A helical surface that mixes exposed aromatic rings with charged and polar side chains poses a double problem for a binder. The greasy parts need covering with groups of the right size and shape, while any polar group that gives up its water needs a new partner. Here that surface belongs to a DUF2934 domain-containing protein from the PVC group of bacteria, and the binder is a helical minibinder of 71 residues.

Target sequence: MTPTAKKKTTGSSTGARKKATRKATRRTATAAGTRRTRKTITNEERYKMIQTAAYLRAEKNGFSGDPVQYWLEAEKEIDDRLVASGIKVKG

Starting binder: QSFIKEHKKIAKELAKMVKGGSPEARKLLKEYEKKLKELEKAVKAGKSEKVIRSLLRELFVIKIKIMKLLN

In the starting model, the binder's third helix runs from the target's N43, R46 and Y47, past W71 and Y55, to P67 and F63. Its first helix reaches the target's E44, Y47, K48 and Q51. Each step below makes one mutation in the best design so far and is judged against that design. All structures and outcomes are computed from modelled interfaces, and none is measured.

The first step is V61->W, in the binder's third helix, where valine rests against the target's P67 and V68. The mutation is predicted to be severely damaging. Tryptophan reaches only the same partners, and the binder's neighbouring F60 loses touch with the target's Y70. The large ring probably crowds a spot that valine already fills, so V61 stays.

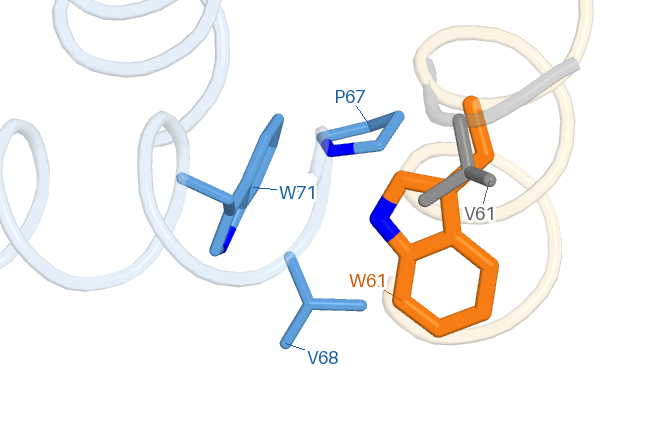
V61->W beside target residues P67, V68 and W71, with the old side chain in gray, the new one in orange and the target's residues in blue. Only one of the repeated predictions is pictured each time, with dashes for its possible hydrogen bonds; some don't hold up in repeat predictions, and the text doesn't count them.

Next door, F60->V replaces a binder ring that lies among the target's A54, Y55, P67, Y70 and W71. In the prediction, the variant comes out about level. Valine touches just the target's Q51 and W71, but the binder's M67 now meets Y55 and its S2 gains a backbone hydrogen bond to E44. These gains may offset the lost packing. With no clear benefit, F60 is retained.

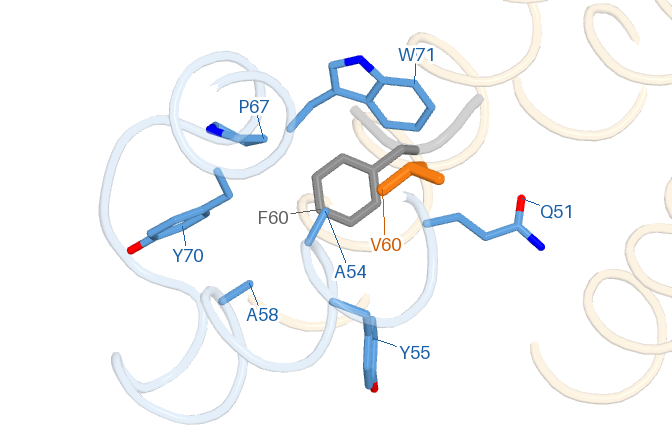
F60->V among target residues Q51, A54, Y55, P67, Y70 and W71.

One turn along, the binder's I64 contacts the target's Y55, A58, F63 and P67. The mutation I64->T is predicted to be tolerated. Threonine keeps F63 and P67 while letting go of Y55 and A58. It branches at the same carbon as isoleucine, which may preserve enough of the fit, but it brings no advantage and is not adopted.

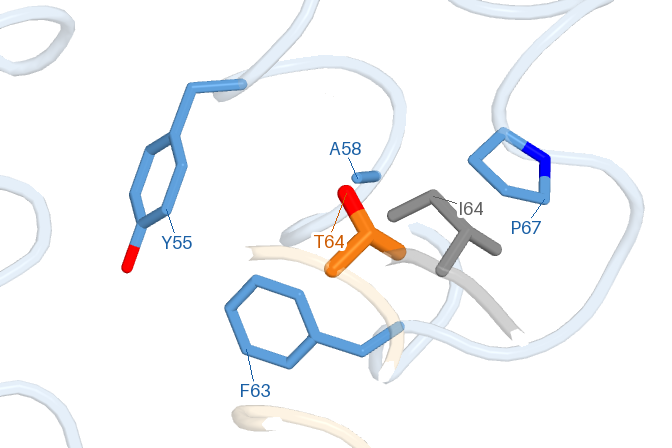
I64->T with target residues Y55, A58, F63 and P67.

E49->I alters the other end of the helix, where the binder's glutamate lies against the target's N43 and Y47, forms a salt bridge with R46 and hydrogen bonds to Y47. This variant underperforms in silico. Isoleucine retains only N43, and the binder's H7 switches its hydrogen bond from the target's Q51 to Y47. A hydrocarbon cannot replace a carboxylate's charge pairing or hydrogen bonding, which likely explains the decline. E49 remains.

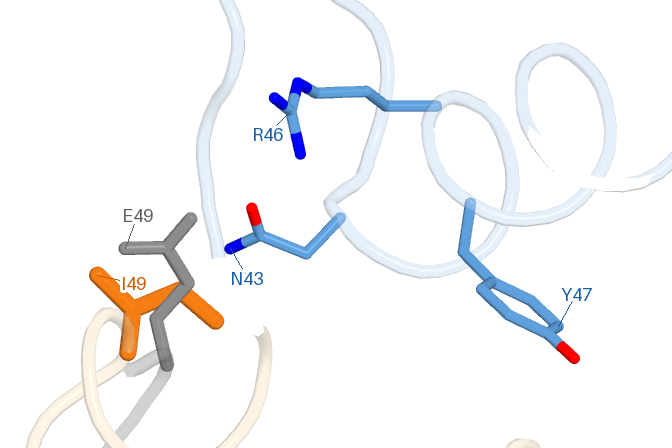
E49->I near target residues N43, R46 and Y47.

I64->P returns to the binder isoleucine that sits against the target's Y55, A58, F63 and P67. The design comes out far behind in the prediction and is dropped. Proline touches only A58 and P67. Since threonine also gave up contacts at little cost, the likelier culprit is the backbone: proline lacks the amide hydrogen that a helix needs and tends to bend it.

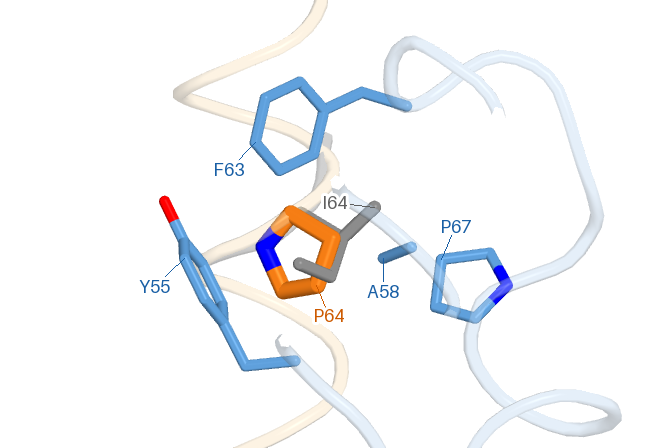
I64->P with target residues Y55, A58, F63 and P67.

The binder's R53 lies along the target's Y47 and makes a salt bridge with E75. R53->W is predicted to be damaging. Tryptophan leaves both partners for N43 and R46, and the binder's first helix loses its hydrogen bonds from F3 to the target's E44 and from H7 to Q51. The new packing apparently cannot repay these losses, and arginine is kept.

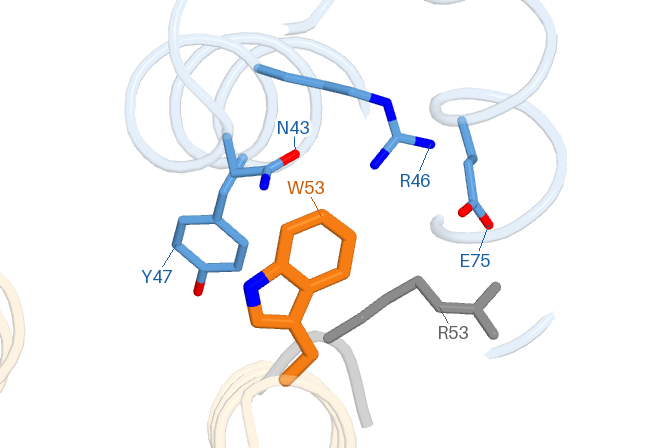
R53->W amid target residues N43, R46, Y47 and E75.

R53->Y puts a different ring in place of the same arginine, the partner of the target's Y47 and E75. The predicted effect is neutral. Tyrosine nestles against Y47, I50 and W71 and hydrogen bonds to W71 and E75. Taken together, the variants suggest that the salt bridge is replaceable if the side chain still covers Y47 and offers E75 a hydrogen bond donor. R53 stays in place.

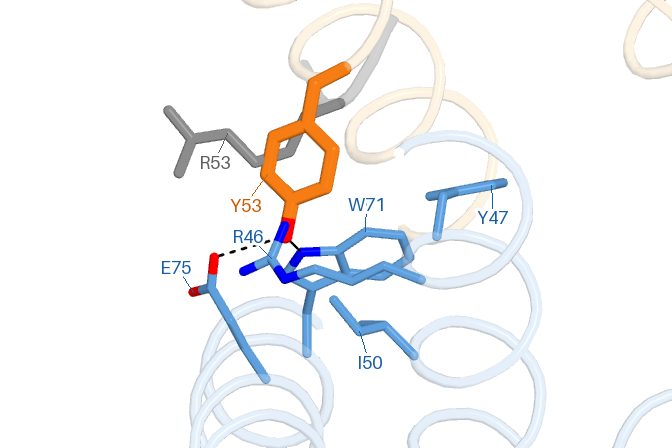
R53->Y amid target residues R46, Y47, I50, W71 and E75.

In the binder's first helix, E6->F changes a glutamate that only grazes the target's K48 and Q51. The mutation is predicted to be advantageous. Phenylalanine settles against K48, while the target's V68 trades the binder's V61 for R57, and the backbone hydrogen bond from the binder's F3 to E44 is lost. Lysine has a long hydrocarbon stem beneath its charge, and covering it with a ring is plausibly worth more than a loose attraction between exposed charges. This becomes the best design so far, and F6 is carried forward.

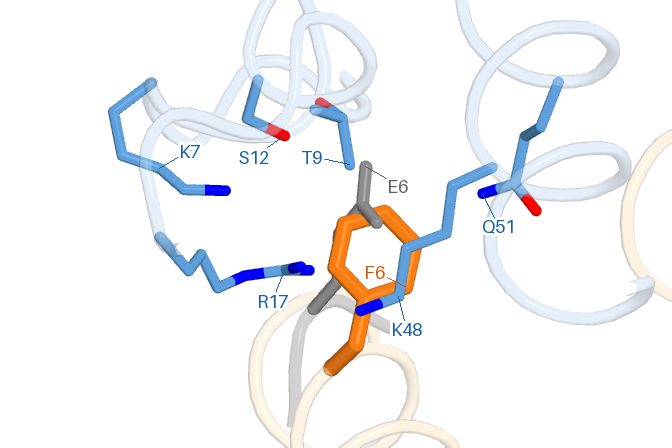
E6->F with nearby target residues, including K48 and Q51.

S54->R concerns a third-helix serine that makes no consistent contact with the target. The variant performs about the same in silico. Arginine finds no lasting partner either, although the binder sits somewhat differently and its R57 parts from the target's V68. A side chain away from the interface presumably has little to contribute, and serine stays.

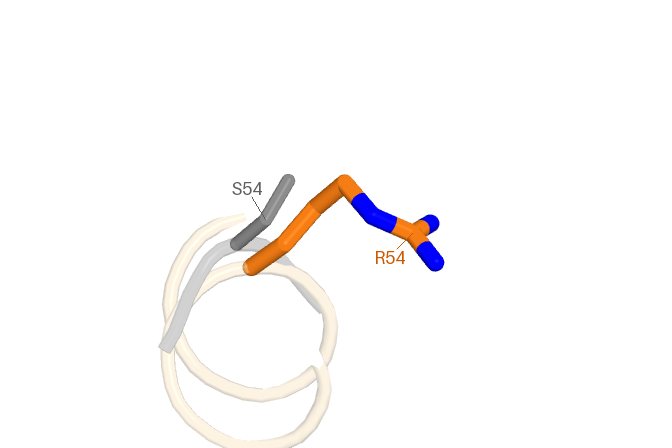
S54->R, with no target residue close enough to be drawn.

Near the end of that helix, the binder's K68 leans on the target's loop residue F63. K68->R is predicted to be tolerated. Arginine replaces the packing with hydrogen bonds to the backbone of the target's F63 and G65. Such bonds at an exposed edge compete with water, which may be why the exchange is even. The mutation is not carried forward.

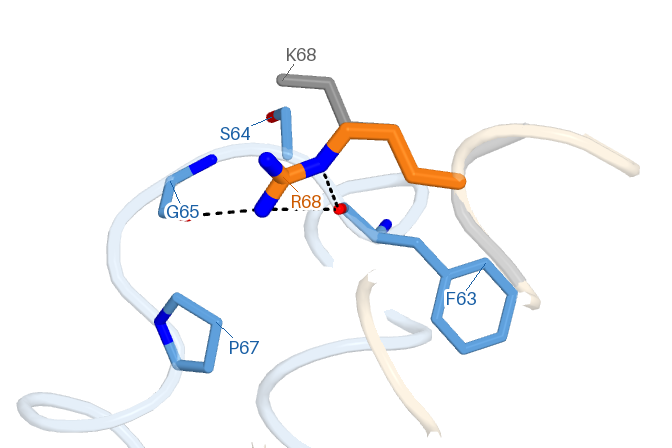
K68->R beside target residues F63, S64, G65 and P67.

I10->L swaps a first-helix residue that merely brushes the target's Q51 for its isomer. The prediction shows no real change. Leucine stays just as marginal to Q51, so moving the branch point seems to offer the target nothing new, and I10 is retained.

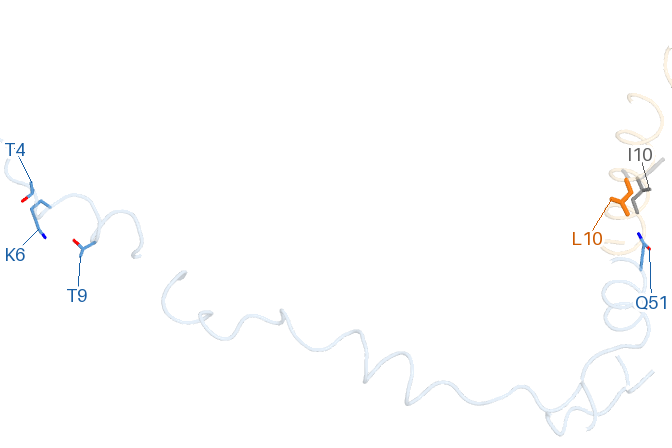
I10->L with target residues T4, K6, T9 and Q51.

F60->H revisits the binder ring surrounded by the target's A54, Y55, P67, Y70 and W71. It comes out level with the best design so far in the prediction. Histidine keeps A54, P67 and W71 and hydrogen bonds to the backbone of P67, while the binder's M67 again picks up Y55. As with valine, new contacts appear to compensate for a smaller side chain. Phenylalanine remains.

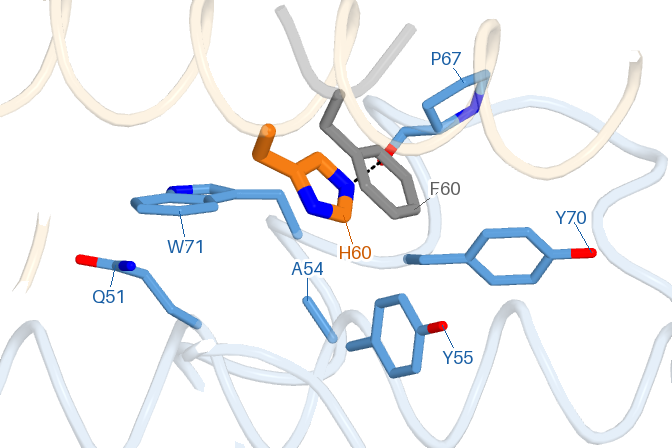
F60->H among target residues Q51, A54, Y55, P67, Y70 and W71.

F3->Y adds a hydroxyl to the binder ring that rests on the target's E44, Y47 and K48. This variant underperforms badly in silico. Tyrosine loses K48 and the binder repositions, so that its E49 gives up both the salt bridge with the target's R46 and its hold on Y47. New contacts from the binder's S2 and F6 do not rescue it. The hydroxyl may be hard to accommodate without moving the whole binder, and F3 is kept.

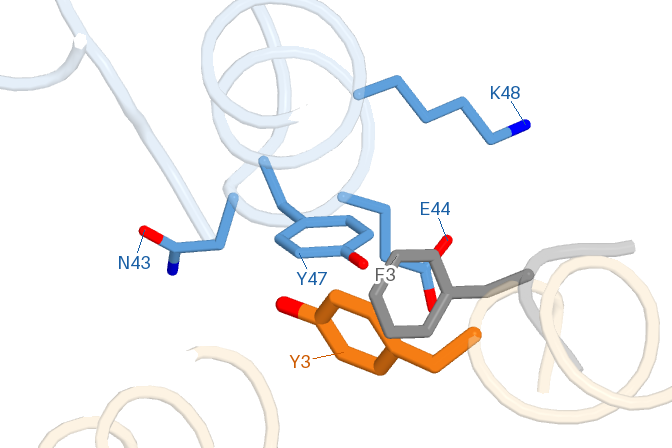
F3->Y against target residues N43, E44, Y47 and K48.

F60->W enlarges the binder side chain seated among the target's A54, Y55, P67, Y70 and W71. The result is predicted to be highly damaging. Tryptophan gains Q51 but loses Y55 and Y70, and the binder is displaced. Its E49 no longer bonds to the target's R46 or Y47, and its R53 ends up near the like charge of R46. Given that valine and histidine are tolerated, the pocket seems to have an upper size limit, and F60 stays.

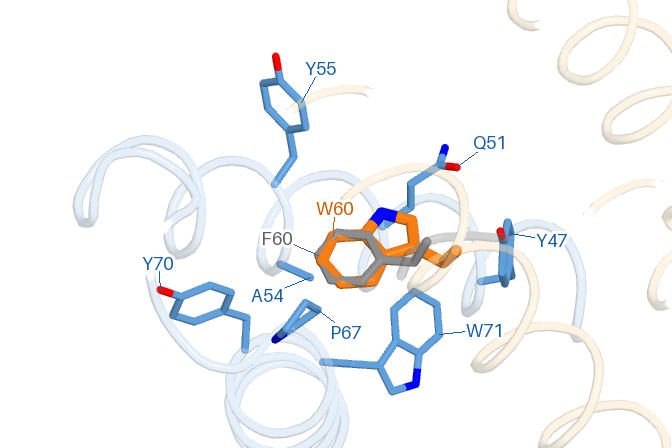
F60->W among target residues Y47, Q51, A54, Y55, P67, Y70 and W71.

H7->N changes a binder histidine that hydrogen bonded to the target's Q51 at the start, but is only in faint contact with it in the best design so far. The variant comes out ahead in the prediction. Asparagine forms a hydrogen bond to Q51, and the binder's F6 now lies against Q51 as well. A compact amide can both donate to and accept from glutamine, and it may also leave more room for the neighbouring ring. N7 joins F6 in the new best design so far.

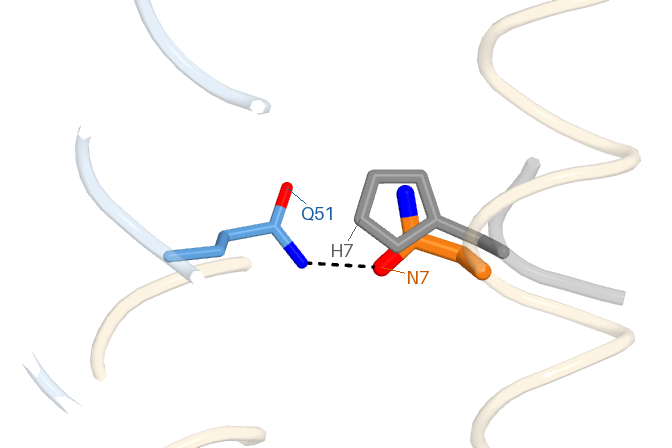
H7->N facing target residue Q51.

Further along the binder's first helix, L14->F mutates a leucine with no regular target partner. The design falls far behind in the prediction and is set aside. Phenylalanine makes no stable contact either, so the interface contacts do not explain the result. One possibility is that the bulkier ring disturbs the packing between the binder's own helices.

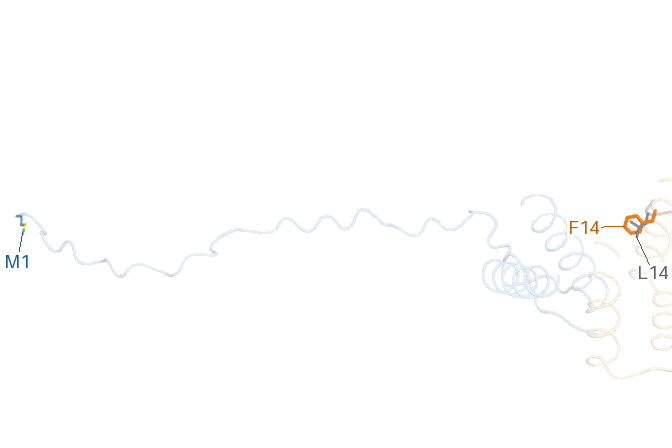
L14->F with target residue M1.

The best design overall carries E6->F/H7->N. It greatly outperforms the starting binder in silico, and its interface is predicted with confidence.

Final binder: QSFIKFNKKIAKELAKMVKGGSPEARKLLKEYEKKLKELEKAVKAGKSEKVIRSLLRELFVIKIKIMKLLN

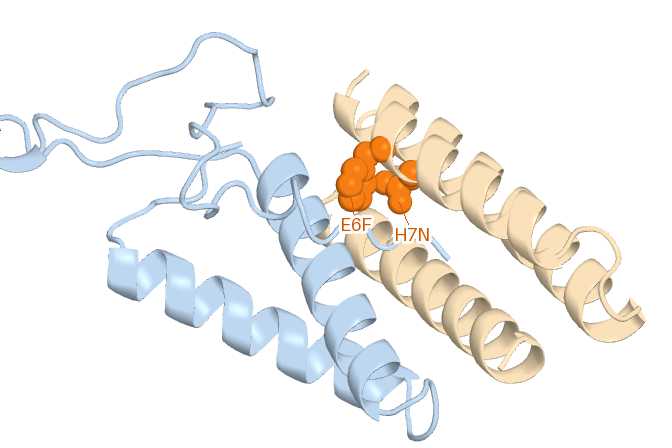
The whole final complex, with the target in pale blue, the binder in pale orange and the side chains that differ from the start as orange spheres.

For this target, the predictions favor a binder whose third helix covers the aromatic surface and is anchored by polar contacts at one end. The binder's L56, R57, F60, K63, I64, M67 and N71 together cover the target's Y47, Y55, F63, P67 and W71. Position 60 suits phenylalanine and accepts the smaller valine or histidine, while position 64 takes isoleucine or threonine. Position 49 favors a carboxylate for the target's R46 and Y47, and position 53 an arginine or tyrosine that spans Y47 and E75.

The predicted gains come from the binder's first helix, with phenylalanine at 6 against the target's K48 and Q51 and asparagine at 7 bonded to Q51, alongside the original F3 and a hydrogen bond from S2 to K48. The models argue against tryptophan at binder positions 53, 60 or 61, proline at 64, isoleucine at 49, a hydroxyl on the ring at 3 and phenylalanine at 14. Overall, they favor tightening loose contacts at the rim over adding bulk where the binder already fits.